# Mutating a minibinder against the ribonuclease P protein

The target was the protein component of ribonuclease P from Pseudomonadota.

Target sequence: MAPARHGLSKSLRLLAPRDFAAVMKHGLRSRDEYFSIAARPNGLGHARLGLAISRRAAAAAVTRNRLKRQVRESFRHMRNGLASVDLVVMAQPAAAHAPGEQLRASLNRHWERITKQCRESSFH

Starting binder sequence: DNDDKLGLQVLAADIKRDPAKKTVRAKLRLRLDGKVQEFDTYGSEESMAFDPKENVAMPLIPDADGEELLVRIQEKDGKYSVDVFDTA

In silico complex, binder last:
Amino acid sequence: MAPARHGLSKSLRLLAPRDFAAVMKHGLRSRDEYFSIAARPNGLGHARLGLAISRRAAAAAVTRNRLKRQVRESFRHMRNGLASVDLVVMAQPAAAHAPGEQLRASLNRHWERITKQCRESSFH
Amino acid sequence: DNDDKLGLQVLAADIKRDPAKKTVRAKLRLRLDGKVQEFDTYGSEESMAFDPKENVAMPLIPDADGEELLVRIQEKDGKYSVDVFDTA
Repeated sequence: MAPARHGLSKSLRLLAPRDFAAVMKHGLRSRDEYFSIAARPNGLGHARLGLAISRRAAAAAVTRNRLKRQVRESFRHMRNGLASVDLVVMAQPAAAHAPGEQLRASLNRHWERITKQCRESSFH
Repeated sequence: DNDDKLGLQVLAADIKRDPAKKTVRAKLRLRLDGKVQEFDTYGSEESMAFDPKENVAMPLIPDADGEELLVRIQEKDGKYSVDVFDTA
């Protein structure tokens, strides 16, 4: 029952460059003013999160840590409702100065869109 | 920006690929949050997420504190573009 701010277990994270590249190259996209998220079915029975918080988009370490914490916390709360997808979350420059409430609302809309998109893309 | 207030400054970058072996080597000298670190990473084109059309490599590299960074390195006409992403 570890708290969200200590991160996610390694089984819930993307850990390899090829996994990041596969999601970025072949994933379904969801984009708004704060985040760009790519998602790719993985077959693992659960979702995995990859963060890609650019140091050019958010130069200050405190800002990057805030964005990472917001994304991890949102993912953790929603992951049981997500499809079995690998996710890459990139922050847009506007996210660096956005209030936490707006970031959380944006992420929640992304999770909903991705779940719908993955269900509609399922092969039967 | 060399004065991006502790984020990223690229001091040196180089990509060398061996198309016959399908390998890529990336050498970097970066200032990360004020601290200079050097990296020399090597792998297959797949493990480096190399895109030959864009001449981009995207390895994961641990910094001196053990934090995993995703680094995107592109070479075009002898010039290098580098971006660094926090992944944890």

Every structure here, and every gain, loss or lack of change in binding, was computed rather than measured.

## L6Y/L70D

Each mutant was compared with the parent sequence, the best design up to that point. Here, binder L6 grazed target A59, while L70, on strand 5, rested against target F20. Predicted binding was greatly reduced, and no reliable pose emerged. Placing a charge against a phenyl ring was probably costly, though L6Y may have contributed.

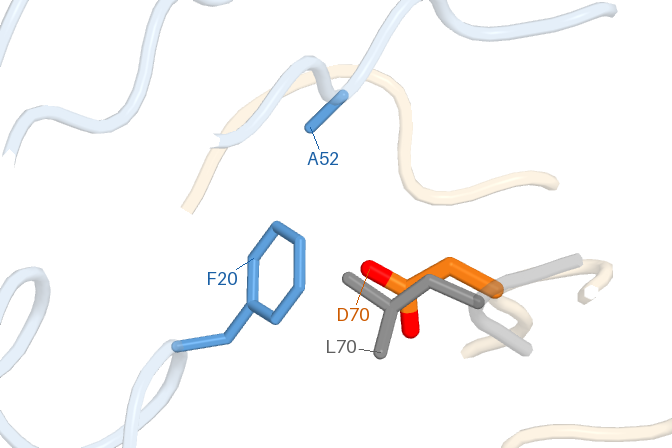
L70D overlaid on the parent's pose near F20 and A52, with the old side chain gray, the new one orange and target residues blue. Each close-up shows one of several predicted models, with close polar atoms joined by dashes; the discussion ignores those that don't recur across predictions.

## L70I

This mutation altered only the leucine facing target F20. Predicted binding was essentially unchanged. Isoleucine kept the contact, suggesting that a similar hydrophobic side chain could do the same job.

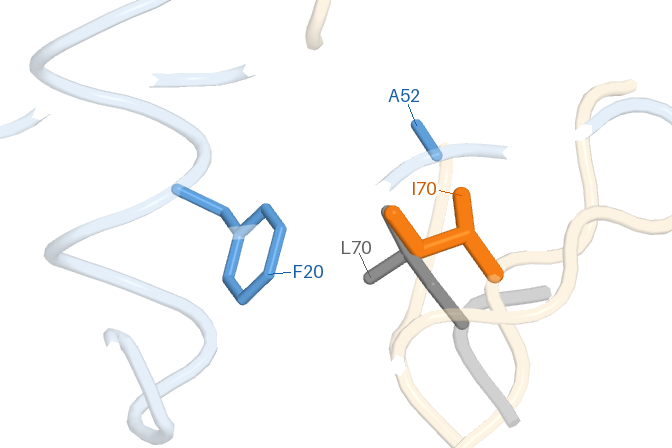
L70I with target F20 and A52.

## S47D/D83P

Binder S47 brushed target P17. D83, on strand 6, hydrogen-bonded to target S54 and formed a salt bridge with R56. The mutant was predicted to bind far worse and had no dependable pose. Proline lacks both a charge and a backbone NH, so it may have disrupted the strand as well as those contacts, but it was not tested alone.

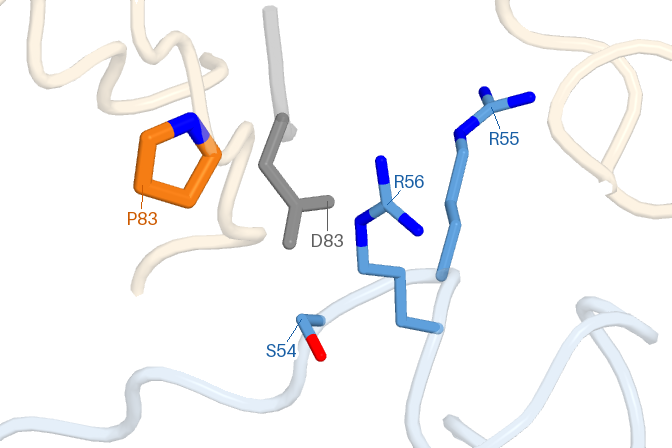
D83P with target S54, R55 and R56.

## V82Y/A88F

Binder V82 and the C-terminal A88 made backbone hydrogen bonds to target R56 and R72, respectively. Predicted binding fell. Y82 kept its bond, and F88 reached target H6, L8, R13 and R72, with its backbone now bonding to K68. The loss of binder D33's salt bridge to target R64 may have offset these additions.

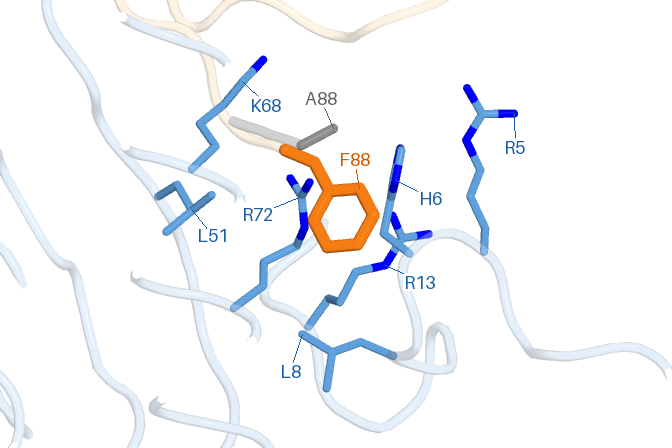
A88F with target R5, H6, L8, R13, L51, K68 and R72.

## V84W

Binder V84 lay against target R55, and their backbones were hydrogen-bonded. Tryptophan sharply reduced predicted binding and left the pose uncertain. Its large ring probably could not fit where the two backbones met.

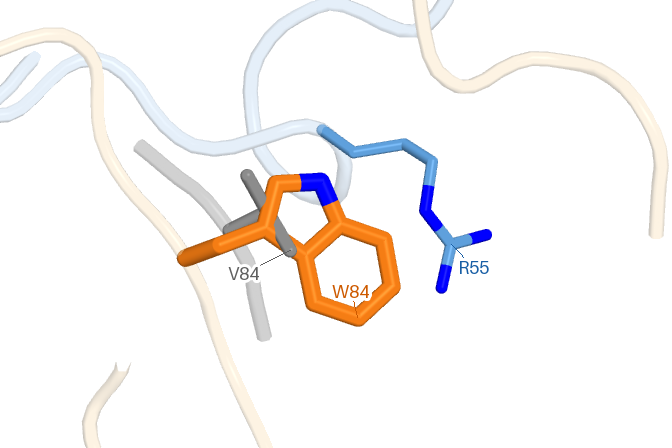
V84W with target R55.

## L60F/A88L

Binder L60, on strand 4, touched target A16 and P17, while A88 bonded to R72 through its backbone. The pair left predicted binding about level. F60 contacted target P17 and F20, and L88 met R13, L49, L51 and R72. Binder T87 lost target F20, however, so gains and losses may have cancelled.

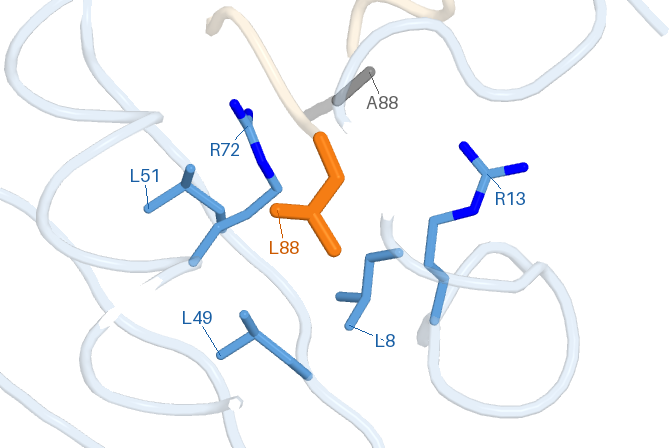
A88L with target L8, R13, L49, L51 and R72.

## L60V/A88W

These mutations replaced the same leucine beside target A16 and P17 and the alanine bonded to R72. Predicted binding showed no real change. V60 retained only P17, whereas W88 spread across target L8, R13, L49, L51 and R72. Extra surface at the binder's tip apparently offered little, unless the smaller valine masked a benefit.

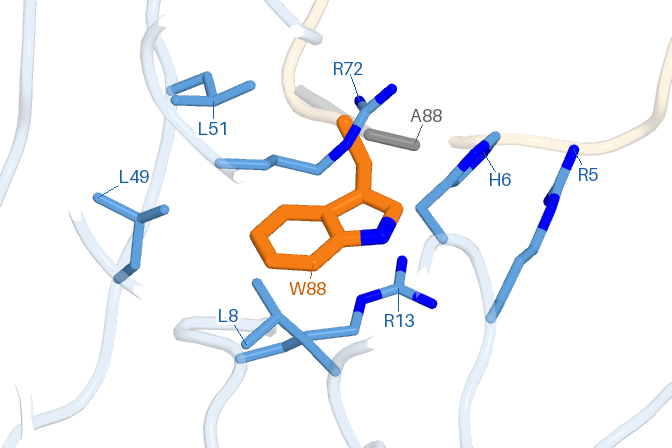
A88W with target R5, H6, L8, R13, L49, L51 and R72.

## M58Y

Binder M58, on strand 4, sat against A21 in a target helix. The mutant was predicted to bind worse. Tyrosine kept A21 and added M24, so the contacts did not explain the decline. Flexible methionine may simply have fitted the helix surface more easily.

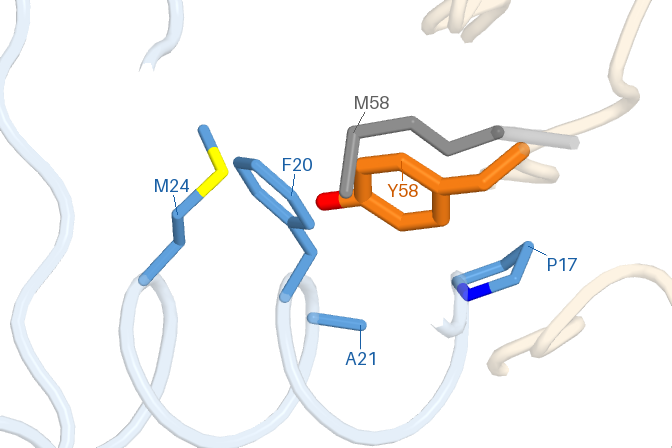
M58Y with target P17, F20, A21 and M24.

## E45W/L60F

Binder E45 had no stable target contact, and L60 touched target A16 and P17. Predicted binding stayed about the same. W45 also found no lasting partner, while F60 again exchanged A16 for F20, seemingly an even trade.

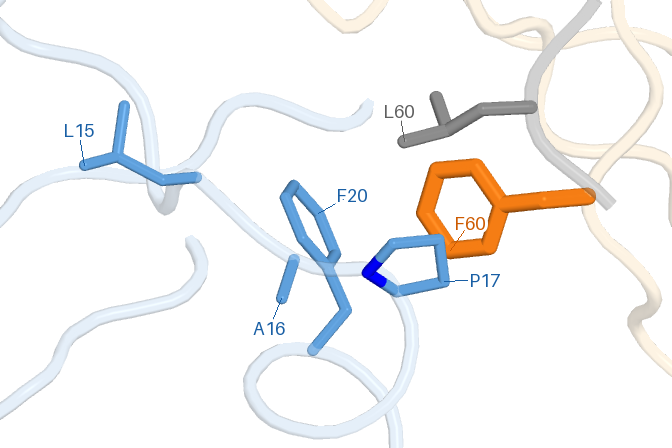
L60F with target L15, A16, P17 and F20.

## L70W/D86L

Binder L70 leaned on target F20. D86 made a backbone hydrogen bond with target I53 and salt bridges with R55, R64 and K68. Predicted binding dropped steeply, with no credible pose. Leucine could not balance that cluster of positive charges, and tryptophan may have crowded F20; either could have been responsible.

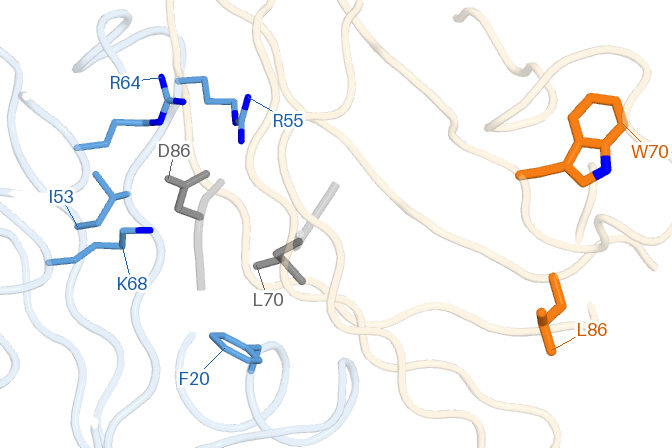
L70W/D86L overlaid on the parent's pose, with target F20, I53, R55, R64 and K68.

## V84L

The valine lying against target R55 was lengthened by one carbon. Predicted binding was reduced. Leucine preserved both the packing and the backbone bond, although neighboring binder D83 traded its salt bridge with target R56 for a bond to that residue's backbone. That trade also appeared in neutral mutants, so valine's compact, strand-favoring shape seemed the likelier explanation.

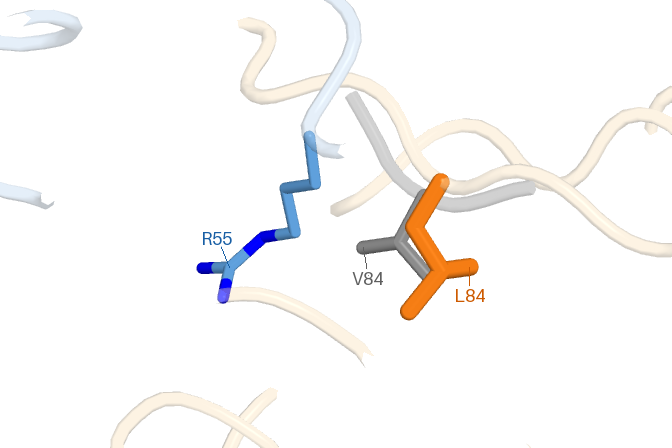
V84L with target R55.

## L6A/I15M

Binder L6 only skimmed target A59, and I15, on strand 1, had no persistent target contact. Predicted binding improved, and this mutant became the parent sequence. A6 still skimmed A59 and M15 made no steady contact, leaving the gain unexplained and attributable to neither mutation alone.

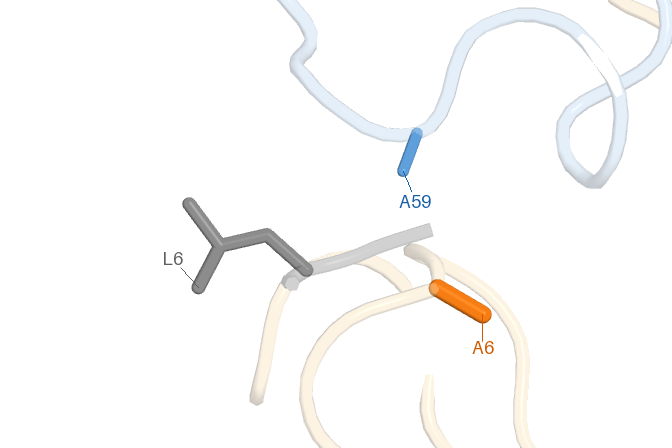
L6A beside target A59, with the previous binder overlaid on the new pose.

## A88Q

In the new parent sequence, the backbone of binder A88 bonded to target K68. Glutamine left predicted binding effectively unchanged and was not kept. It made only glancing contact with target H6, L51, K68 and R72, consistent with a permissive chain end.

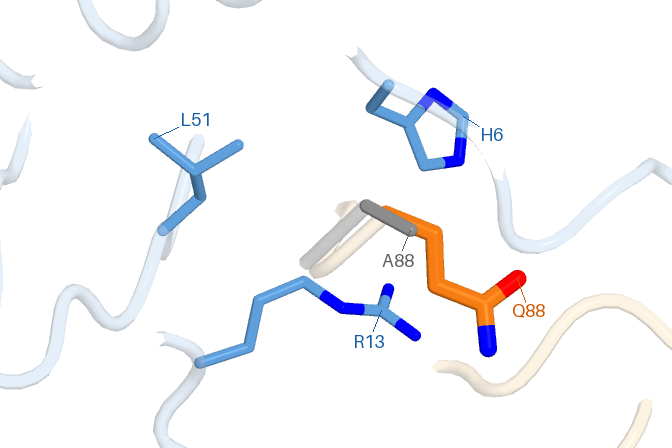
A88Q with target H6, R13 and L51.

## E46D/V84S

Binder E46 formed a salt bridge with target R18, and V84 lay along R55. This mutant was predicted to bind much worse. D46 preserved the salt bridge, while S84 kept the backbone bond but replaced packing on R55 with a hydrogen bond. Given the other results at 84, losing valine was the likelier cause, though it was not isolated here.

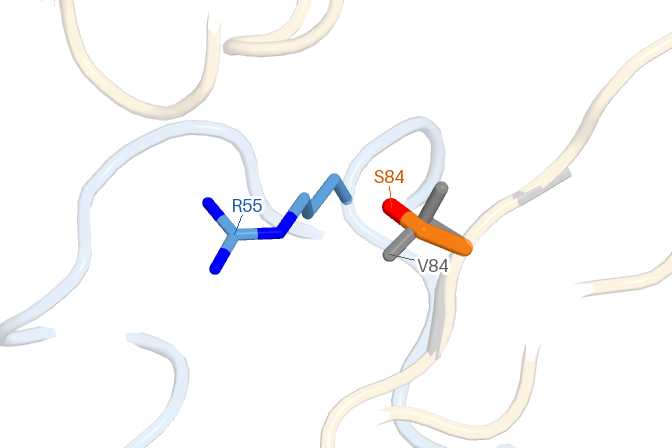
V84S with target R55.

## L60M

Binder L60 now contacted target A16, P17 and F20. With methionine, predicted binding held steady. The new side chain kept P17 and F20, suggesting that the patch accepted several hydrophobic shapes.

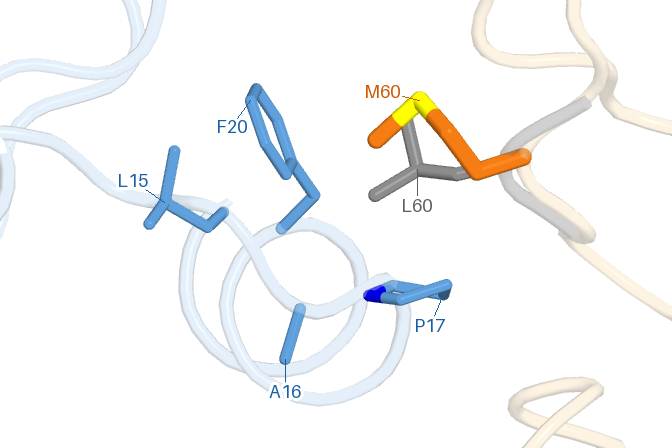
L60M with target L15, A16, P17 and F20.

## E67N/D86S

Both original binder residues formed salt bridges, E67 with target R5 and D86 with R55, R64 and K68. Predicted binding was reduced. N67 had no steady partner, and S86 kept the backbone bond to target I53 and hydrogen-bonded to K68. Removing two negative charges probably weakened attraction to this basic surface.

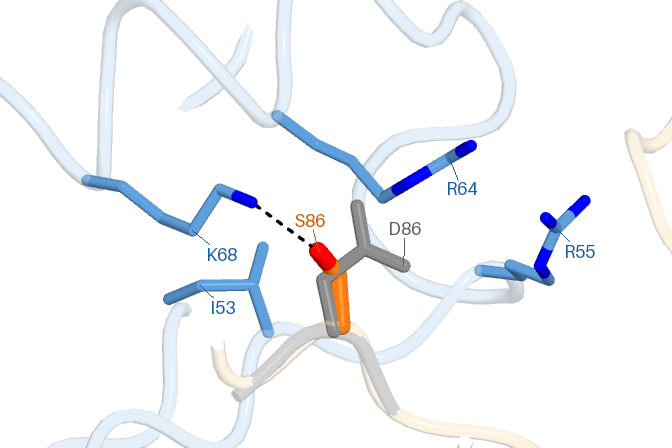
D86S with target I53, R55, R64 and K68.

## F85I/D86H

Binder F85 covered target A52, I53 and S54, next to D86 and its salt bridges. The reduction in predicted binding was large. I85 lost I53, and H86 offered hydrogen bonds to target R55 and R64 in place of charge pairing. Binder D33 also lost its bridge to R64. Thinner packing and weaker electrostatics may both have mattered.

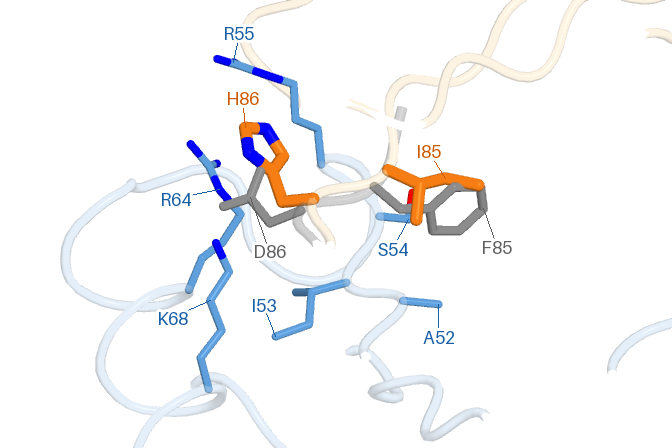
F85I/D86H with target A52, I53, S54, R55, R64 and K68.

## P59F/A88Q

Binder P59, on strand 4, lightly touched target P17, and the backbone of A88 bonded to target K68. The mutant was predicted to bind better and became the parent sequence. F59 remained marginal to the interface, and Q88's backbone bonded to target R72. Binder L69 and L70 gained contacts with target R55 and P17, respectively, while a few others were lost. Since A88Q alone had been neutral, P59F probably mattered, perhaps by regularizing the strand, though it may have needed Q88.

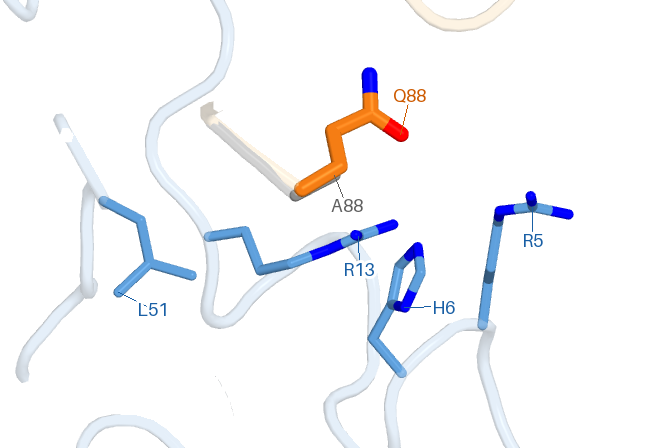
A88Q with target R5, H6, R13 and L51.

## L60Y

In this parent sequence, binder L60 rested on target P17 alone. Predicted binding improved, and the mutation was kept. Tyrosine lay against target L15 and P17 and hydrogen-bonded to the L15 backbone. Phenylalanine, valine and methionine had made no such bond, which pointed to the hydroxyl, although they were tested in earlier parents.

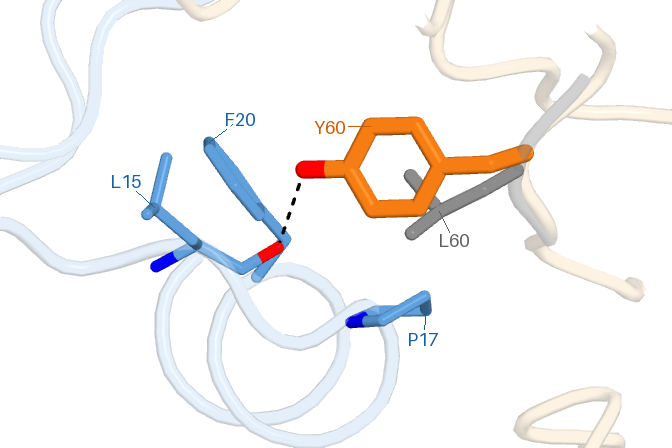
L60Y with target L15, P17 and F20.

## The resulting design

The best design carried L6A/I15M/P59F/L60Y/A88Q. It was predicted to bind far better than the starting binder, with a confidently modelled interface.

Final binder sequence: DNDDKAGLQVLAADMKRDPAKKTVRAKLRLRLDGKVQEFDTYGSEESMAFDPKENVAMFYIPDADGEELLVRIQEKDGKYSVDVFDTQ

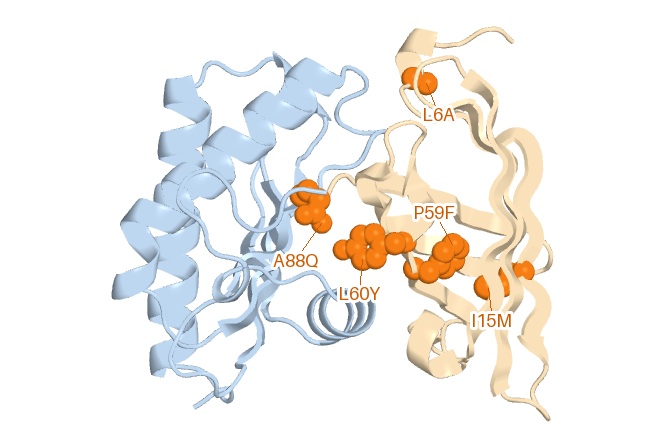
The final complex, with the target pale blue, the binder pale orange and the mutated side chains as orange spheres.

## What this target wants from a binder

The predictions favored binder residues 82–86 running along target residues 52–56, secured by backbone hydrogen bonds. Compact valine suited position 84 best, and even leucine reduced predicted binding. The best design also kept F85 over target A52–S54 and acidic D86 among R55, R64 and K68. Every mutant lacking D86 was predicted to bind worse, although each carried a second mutation. Binder D33, E46 and D51 added salt bridges to target R55, R18 and K25.

On the hydrophobic patch around target P17, F20 and A21, the predictions favored methionine at binder position 58, leucine or isoleucine at 70, and tyrosine at 60, where it could bond to the target's L15 backbone. Position 59 did well with phenylalanine in place of proline, alongside Q88.

The predictions argued against larger side chains at 84 and tyrosine at 58. Less directly, they also disfavored serine at 84, proline at 83, aspartate or tryptophan at 70, and loss of the charge at 86. Bulky residues at 88 added contacts without an evident gain in predicted binding.